Nanobody variants against an RNA-binding S4 domain-containing protein

The target is an RNA-binding S4 domain-containing protein. Its binding site is a patch of beta strands and neighbouring loops, with hydrophobic side chains set among polar and charged ones.

Target sequence: MTPMQTDSSSCRLDVWLWRARFFKTRALSAKACESGHIRIERFGKVVRVEKPSTFIKPDDHLIFALGTRLLDIVVVDTGERRGPASEAQSLYRQAEPHRE

Starting nanobody: QVQLVESGGGLVQAGGSLRLSCAASGLIDSIYATAWFRRAPGKEREFVAAILFILGLAYYADSVKGRFTISRDHAKNTVSLQMNSLRPEDTAVYYCAAATNSVKDINYIESFINYWGQGTRVTVSA

Folding the sequences together gives this model.
């Protein structure tokens, strides 16, 4: 069953990472969430992700690695589906290197 | 302002082990990653290992994988490099380095380094 939040600005992290095309499958996305190597930053506080069901929302910072690429991105939109690449890219933006 | 002080260098025979330490002081809360580089005589400085503080991930050069281990002691603000199965080719001055901005790709970590230690000499005899 695909998780869905009607009229909500939040989304499961594993679903969102998959919608954003950071991972090819929901299973790979969930495994990444369970790895303990994804961080969410909110209100200046960094929280370690331990479960795929962790919710994220617009303006959350996600910090994680894809191989050698080290990503610090801001959630722009939780989206509604796993769409084409251009739609997926619109779900996030790069964080500035000196974010305050 | 971050200051890095390496220690633990010395002379060791091939096959032996050595543990390097890097003590950080100053604005240490700003450190995103600590890395070790080395420079052998007549060669360019090369990446050895890095640890990303926020992610808890470690990365290694292919030449040292399985022999070297980088670790962080958060309580002591130190990063260590355990070097096992040492070879004469590991002879170099080893430098501790710190990045205080996000590193976007570990392959380019050197371009993100803001602070360097003075280096500690490691000599591995045959």
């Amino acid at each position: 069953m695909t998780p869905m939040q009607t009229d909500s600005s939040s989304c499961r992290l594993d679903v969102w990472l998959w919608r954003a095309r950071f991972f090819k499958t929901r299973a790979l996305s969930a495994k990444a969430c369970e790895s303990g190597h994804i961080r969410i930053e909110r209100f200046g506080k960094v929280v370690r992700v331990e479960k795929p069901s962790t919710f994220i929302k617009p303006d959350d910072h996600l910090i994680f690695a894809l191989g050698t690429r080290l990503l610090d991105i801001v959630v722009v939109d939780t989206g509604e589906r796993r769409g084409p690449a251009s739609e997926a890219q619109s779900l996030y933006r790069q964080a500035e290197p000196h974010r305050e | 302002q971050v200051q890095l002080v390496e220690s633990g260098g010395g002379l060791v025979q091939a096959g032996g082990s050595l543990r390097l330490s890097c003590a950080a002081s100053g604005l240490i809360d700003s450190i995103y990653a600590t890395a070790w580089f080395r420079r052998a005589p007549g060669k360019e400085r090369e990446f050895v290992a890095a640890i990303l503080f926020i992610l808890g991930l470690a990365y290694y050069a292919d030449s040292v994988k399985g022999r070297f281990t980088i670790s962080r002691d958060h309580a002591k603000n130190t990063v260590s490099l355990q070097m096992n199965s040492l070879r004469p080719e590991d002879t170099a001055v080893y430098y501790c380095a710190a990045a205080t901005n996000s590193v976007k790709d570990i392959n380019y970590i050197e371009s993100f380094i803001n602070y360097w230690g003075q280096g500690t000499r490691v000599t591995v005899s045959a």

All structures and binding effects here are model predictions, not experimental findings. Numbering runs sequentially along each chain and follows no antibody scheme. Edited residues always belong to the binder, and each mutant is compared with the baseline, the best design up to that point.

1. Leu55Phe+Lys104Gly. In CDR2, Leu55 lies against target Ile63 and Phe64, and its backbone hydrogen-bonds to target His37. In CDR3, Lys104 shares a backbone hydrogen bond with target Leu70. The computed outcome is strongly negative for binding, so the start remains the baseline. No reliable complex emerges. Phenylalanine may crowd the hydrophobic patch, or glycine may loosen the backbone pairing.

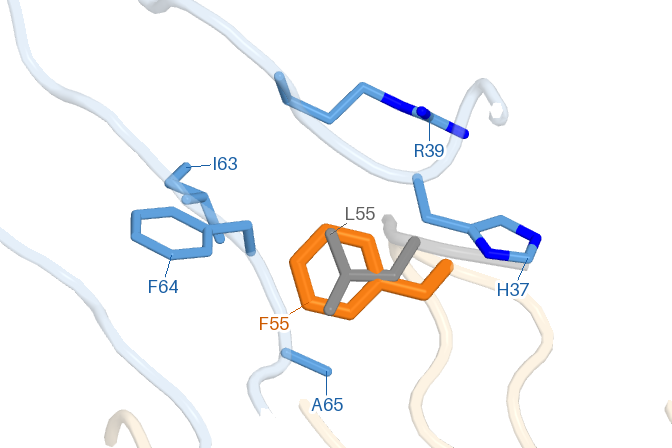
Leu55Phe beside target His37, Ile63 and Phe64, with the old side chain gray, the new one orange and target residues blue. Only one of the repeated predictions is pictured each time, with dashes for its possible hydrogen bonds; the text goes by what most predictions agree on, which may be fewer bonds.

2. Leu55Pro+Leu57Tyr+Tyr59Val+Lys104Arg. Besides the same two positions, this changes Leu57, which rests on target His37, and Tyr59, which hydrogen-bonds to the backbone of target Gly67. The prediction is a much worse binder, with no dependable placement on the target. Proline restricts the backbone and could distort CDR2, while valine cannot supply tyrosine's hydrogen bond.

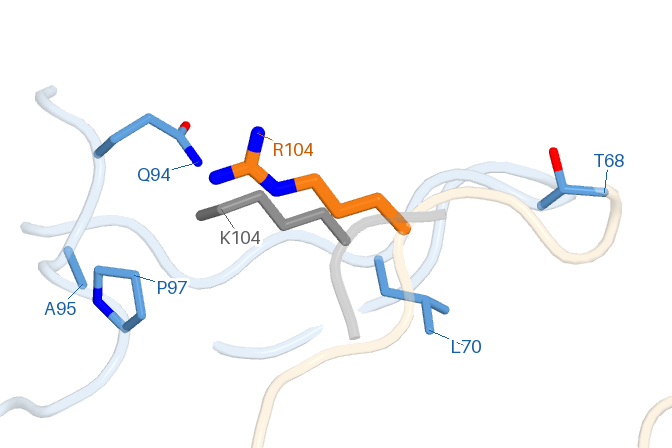
Lys104Arg, overlaid on the baseline pose, near target Thr68 and Leu70.

3. Tyr32Val+Leu55His+Tyr59Gln+Asn101His. Tyr32 in CDR1 grazes target Leu70, and Asn101 in CDR3 has no steady partner. Leu55 and Tyr59 meet the target around Ile63 and Gly67. Against the baseline, modelled binding is far worse. The new contacts are uncertain, but polar histidine plausibly suits the hydrophobic patch less well than Leu55 does.

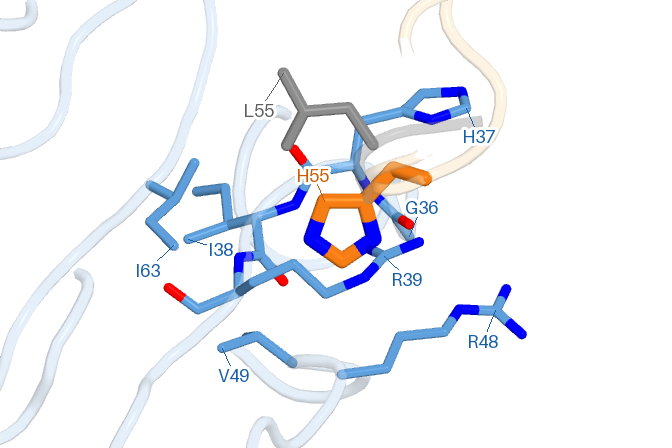
Leu55His, overlaid on the baseline pose, near target His37, Arg39 and Ile63.

4. Tyr32Phe+Ile54Tyr+Leu57Met+Lys104Phe. Ile54 touches target Val46 and Ile63, and its backbone hydrogen-bonds to target Arg39. Leu57 meets target His37, while Tyr32 and Lys104 lie by target Leu70. These edits are expected to lower affinity sharply. Without a settled complex the cause is unclear, though new rings at binder positions 54 and 104 may be hard to fit.

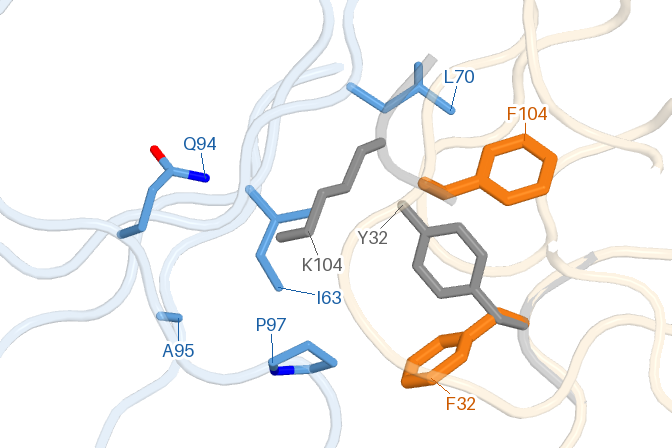
Lys104Phe+Tyr32Phe, overlaid on the baseline pose, near target Ile63 and Leu70.

5. Ile54Glu+Asp105Tyr. Ile54 covers target Val46 and Ile63, while Asp105 in CDR3 touches and hydrogen-bonds to target Thr68. The mutant is predicted to lose much of its affinity, and it finds no clear binding mode. Placing a charge against hydrophobic side chains is probably costly, and tyrosine may not reproduce the short aspartate's bond.

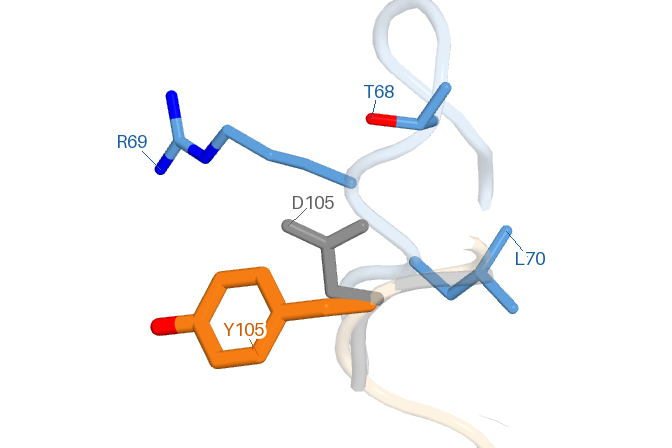
Asp105Tyr, overlaid on the baseline pose, near target Thr68, Arg69 and Leu70.

6. Leu55Ile+Tyr59Ser+Asp105Tyr+Asn107Tyr. Leu55 sits on target Ile63 and Phe64, Tyr59 reaches target Gly67, and Asp105 and Asn107 both contact target Thr68. Predicted affinity decreases steeply, and the binder's position becomes uncertain. Two large rings may crowd the target loop, while serine may be too short to reach it.

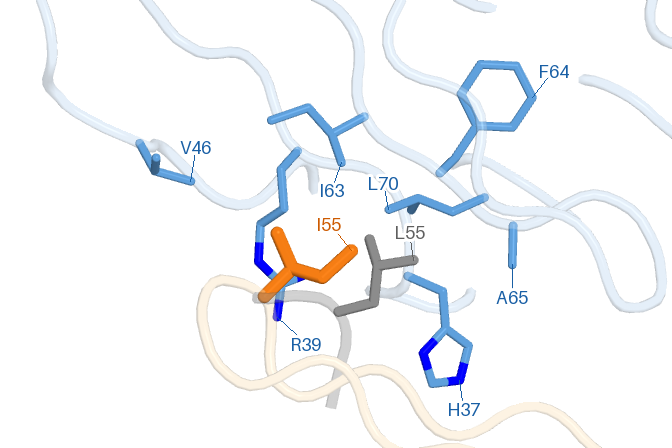
Leu55Ile beside target His37, Ile63 and Phe64.

7. Tyr59Arg+Val103Gln+Ile106Asn+Asn107Thr. Tyr59 bonds to target Gly67, and Val103 leans on target Leu70. Ile106 and Asn107 touch target Thr68, with Ile106 also pairing backbone to backbone. The computed effect on binding is strongly negative. No trustworthy contacts can be read, but making two hydrophobic CDR3 residues polar could undermine that loop's packing.

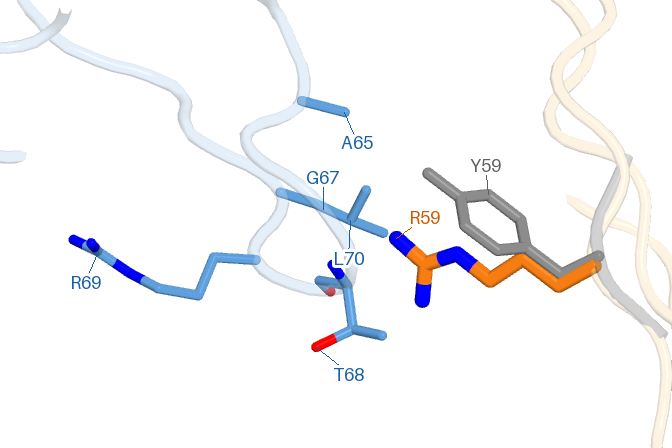
Tyr59Arg, overlaid on the baseline pose, near target Gly67, Thr68 and Arg69.

8. Leu55Met+Tyr59Leu+Val103Asn+Asn107Gln. The old residues contact target Ile63 and Phe64, Gly67, Leu70 and Thr68, in that order. The model suggests a far poorer binder and cannot place it securely. Losing Val103's hydrophobic surface or Leu55's branched shape may matter, though the effects cannot be separated.

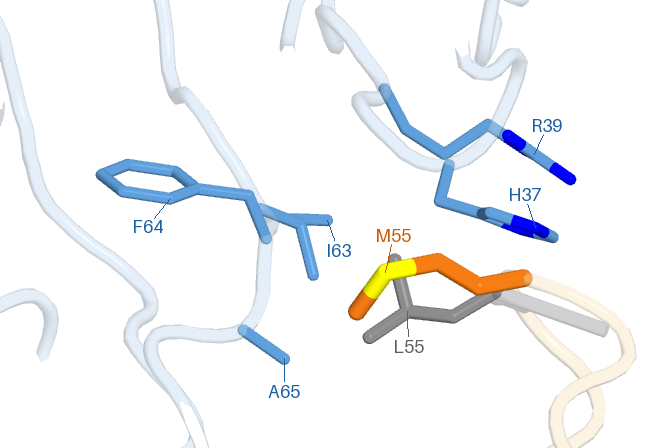
Leu55Met, overlaid on the baseline pose, near target Ile63 and Phe64.

9. Ile54Asp+Leu57His. Both sit in CDR2, Ile54 against target Val46 and Ile63, and Leu57 against target His37. Relative to the baseline, still the starting design, binding is computed to be far worse. The interface is unresolved. As with glutamate, an acid at binder position 54 probably suits its hydrophobic neighbours poorly, even with target Arg39 nearby.

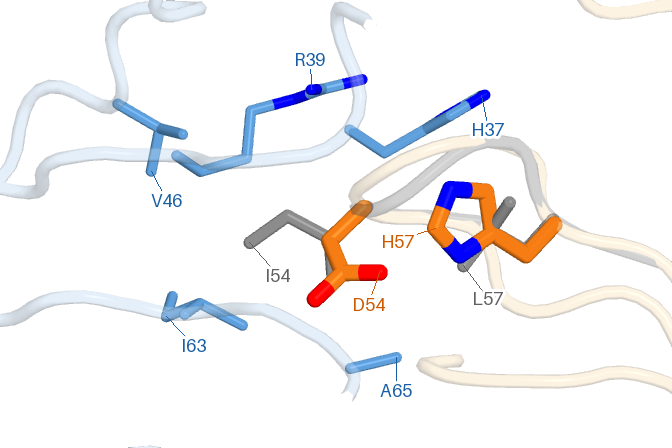
Ile54Asp+Leu57His, overlaid on the baseline pose, near target His37, Arg39, Val46 and Ile63.

10. Gly56Asp+Ser102Arg. Gly56 in CDR2 only brushes target His37 and Arg39, and Ser102 in CDR3 makes no lasting contact. The pair is expected to raise affinity, and this mutant becomes the baseline. Arg102 lies against target Asp72 and forms a salt bridge with it, while Asp56 stays in marginal contact. The long, positive side chain reaching an acid is the likelier explanation, although neither edit is tested alone.

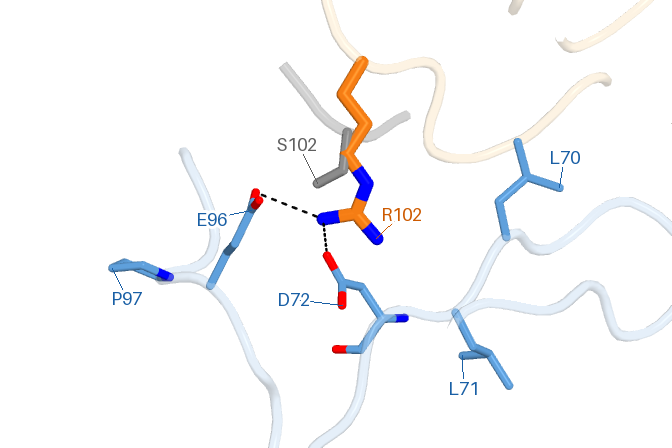
Ser102Arg beside target Leu70, Leu71 and Asp72.

11. Lys104Tyr+Asp105Ile. Lys104 pairs with the backbone of target Leu70, and Asp105 hydrogen-bonds to target Thr68. The mutant loses affinity in the prediction. Tyr104 keeps the backbone bond, but Ile105 only skims target Thr68 and Arg69. Binder Leu55 and Arg102 replace Leu52 and Val103 against target Leu70, and Arg102 loses its packing with target Asp72. The missing aspartate bond may contribute to this rearrangement.

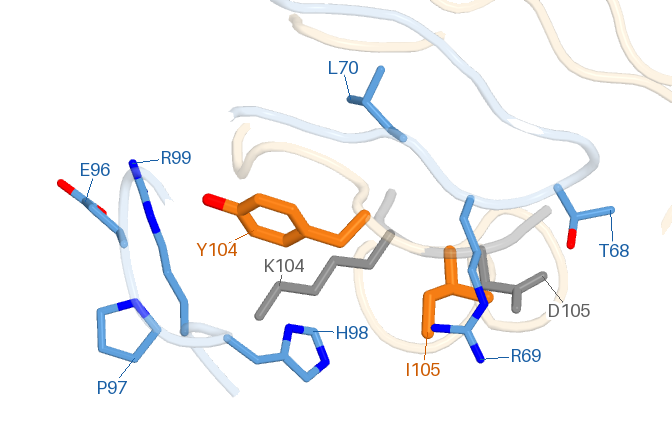
Lys104Tyr+Asp105Ile beside target Thr68, Arg69 and Leu70.

12. Tyr32Gln+Leu55Phe+Val103Leu+Ile106Pro. In this baseline Tyr32 has no steady contact. Leu55 covers target Ile63 and Phe64, Val103 touches target Leu70, and Ile106 pairs with the backbone of target Thr68. Modelled affinity falls greatly, and no convincing complex forms. Proline lacks an amide hydrogen and could disrupt the pairing, and phenylalanine may again be too bulky.

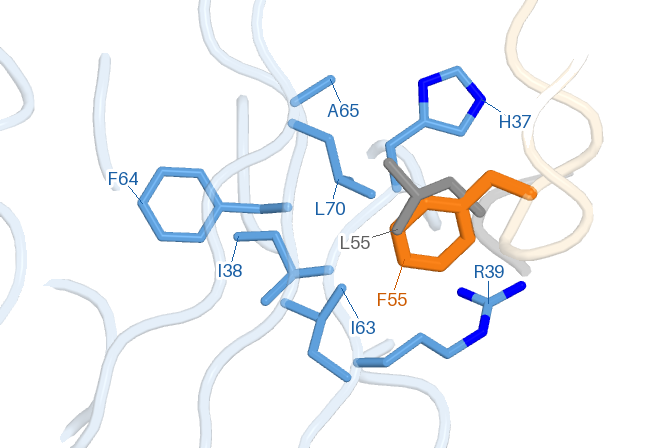
Leu55Phe beside target His37, Arg39, Ile63 and Phe64.

13. Ile28Thr+Tyr32Phe+Leu52Ile+Lys104Thr. Neither CDR1 residue, Ile28 or Tyr32, steadily touches the target. Leu52 in CDR2 rests on target Leu70, whose backbone pairs with Lys104. The computed outcome is strongly positive for binding, and all four edits enter the baseline. Ile52 and Thr104 preserve the old contacts, Thr28 makes none, and binder Phe32 and Tyr59 now also press against target Leu70. A closer hydrophobic enclosure of that leucine may explain the gain, but no single edit is isolated.

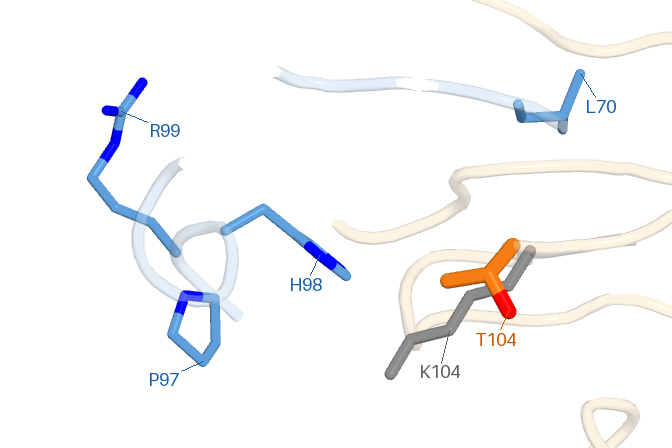
Lys104Thr beside target Leu70, Pro97, His98 and Arg99.

14. Ile52Asp+Arg102Lys. Ile52 contacts target Leu70, while Arg102 now hydrogen-bonds to that leucine's backbone and lies along target Asp72. This is predicted to be a much weaker binder. Lys102 and binder Asp56 form salt bridges with target Asp72 and Arg39, respectively. Asp52 still touches target Leu70, but binder Phe32 and Tyr59 leave it, and Tyr59 loses its bond to target Gly67. A charge in the hydrophobic cluster probably costs more than the salt bridges repay.

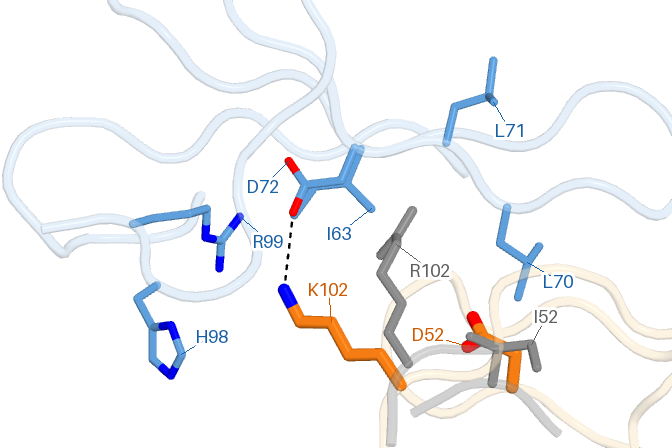
Arg102Lys+Ile52Asp beside target Ile63, Leu70 and Asp72.

15. Ile54Trp+Asn107Ser. Ile54 touches target Ile63 and bonds through its backbone to target Arg39. Asn107 now both touches and hydrogen-bonds to target Thr68. Compared with the baseline, predicted binding is worse. Trp54 keeps the old contacts and adds target Val46, while Ser107 keeps the bond but loses the packing. That loss, or strain from the large ring, may outweigh the added contact.

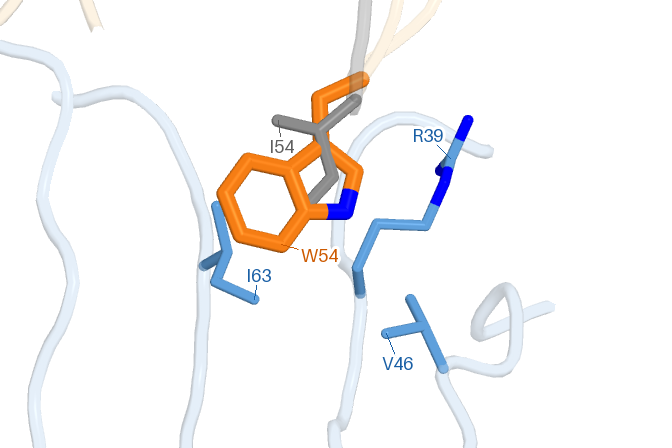
Ile54Trp beside target Arg39, Val46 and Ile63.

16. Tyr59Phe+Asn101Pro. Tyr59 bonds to target Gly67 and leans on target Leu70, and Asn101 just reaches target Glu100. The edits are expected to leave affinity about intact, and the baseline is unchanged. Phe59 loses the hydrogen bond but stays against the leucine, and Pro101 has no steady partner. This suggests that Tyr59's ring matters more than its hydroxyl.

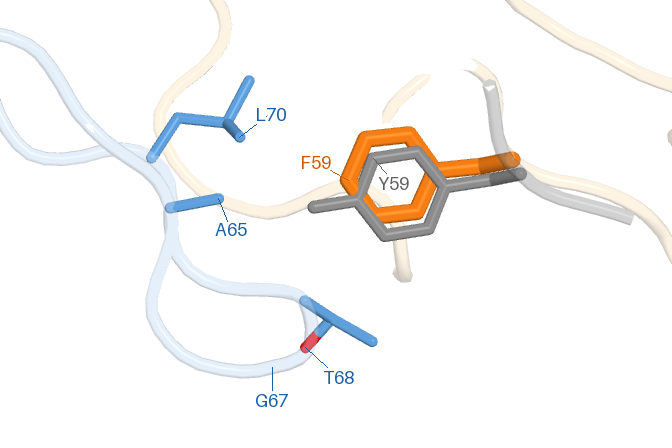
Tyr59Phe beside target Gly67, Thr68 and Leu70.

17. Thr28Val+Phe32Tyr+Asn101Gly+Thr104Lys. Thr28 and Asn101 have little or no target contact. Phe32 rests on target Leu70, and Thr104 pairs with its backbone. The mutant roughly keeps its predicted affinity and is not carried forward. Tyr32 only grazes the leucine, Lys104 retains the backbone bond, and Val28 and Gly101 make no steady contact. Since two edits from mutant 13 are reversed at little apparent cost, Leu52Ile becomes a plausible, though unproven, source of that gain.

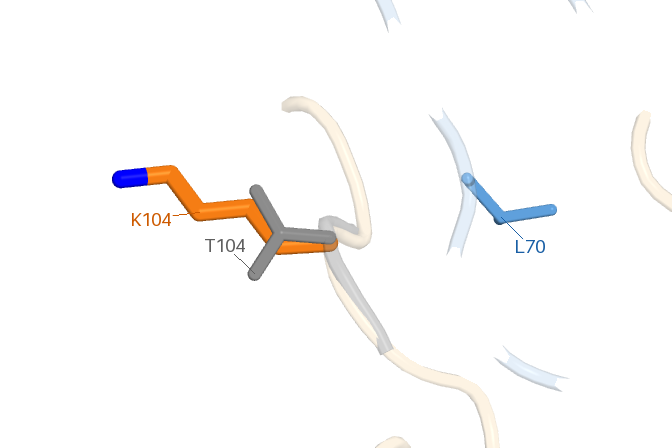
Thr104Lys beside target Leu70.

18. Arg102Asn+Asp105Tyr. Arg102 engages target Leu70 and Asp72, and Asp105 bonds to target Thr68. Computed affinity decreases. Asn102 merely brushes target His98 and Arg99, Tyr105 shifts onto target Arg69, and binder Asn107 also loses its hold on target Thr68. Asparagine is probably too short to stand in for arginine, and tyrosine may disturb the polar contacts around the threonine.

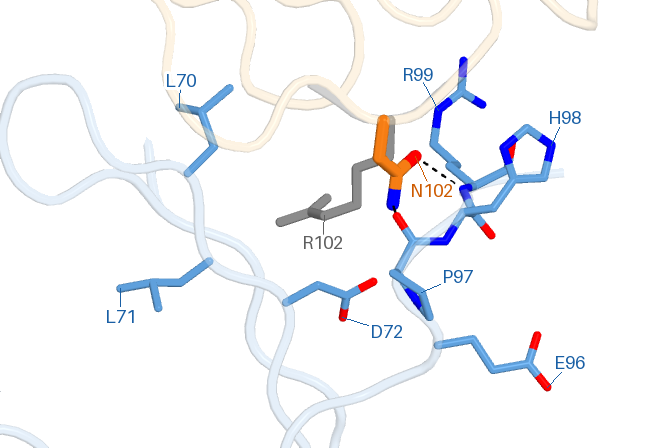
Arg102Asn beside target Leu70, Asp72, His98 and Arg99.

19. Ile54Trp+Leu55His. Both old residues touch target Ile63 and bond through their backbones to target Arg39, and Leu55 also engages target His37 and Phe64. The computed result is strongly negative for binding, with no reliable placement. Mutant 15 still docks with Trp54, so suspicion falls on His55 or on the two edits in combination.

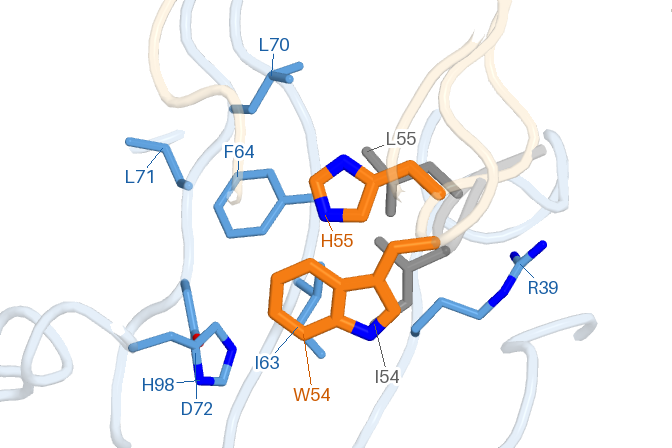
Leu55His+Ile54Trp beside target Arg39, Ile63 and Phe64.

The best design overall is mutant 13, which is predicted to bind far better than the start. In total it carries Ile28Thr+Tyr32Phe+Leu52Ile+Gly56Asp+Ser102Arg+Lys104Thr.

Final sequence: QVQLVESGGGLVQAGGSLRLSCAASGLTDSIFATAWFRRAPGKEREFVAAIIFILDLAYYADSVKGRFTISRDHAKNTVSLQMNSLRPEDTAVYYCAAATNRVTDINYIESFINYWGQGTRVTVSA

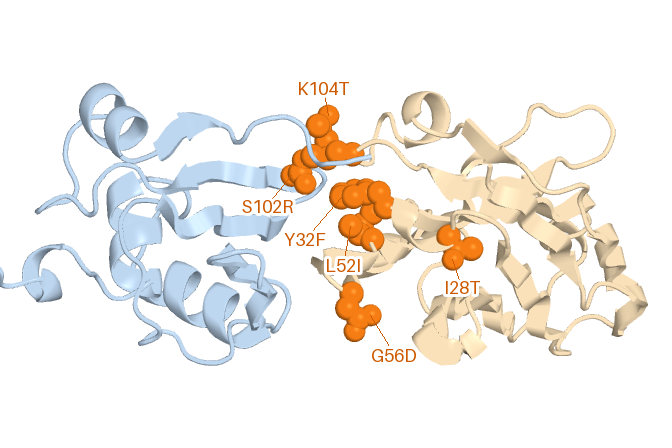
The whole final complex, with the target pale blue, the binder pale orange and side chains that differ from the start as orange spheres.

The predictions favor a binder that surrounds target Leu70 with hydrophobic side chains: Ile52, Val103 and an aromatic ring at position 59. Binder Phe32 joins them, though tyrosine appears tolerable there. Over target Ile63, Phe64 and His37, they favor the medium-sized aliphatic residues of CDR2: Ile54, Leu55 and Leu57. Every mutant that replaces Leu55 is predicted to bind far worse, although each also carries other edits.

In CDR3, the predictions favor Arg102 reaching target Asp72, and the compact, polar Asp105 and Asn107 bonding to target Thr68. Binder positions 104 and 106 pair with the target backbone, with threonine or lysine acceptable at the first and isoleucine retained at the second. Judging from combined edits, the binder changes to avoid are acids at 52 or 54, polar residues at 103, bulky replacements for Asp105, and proline at 55 or 106, where the backbone itself bonds to the target.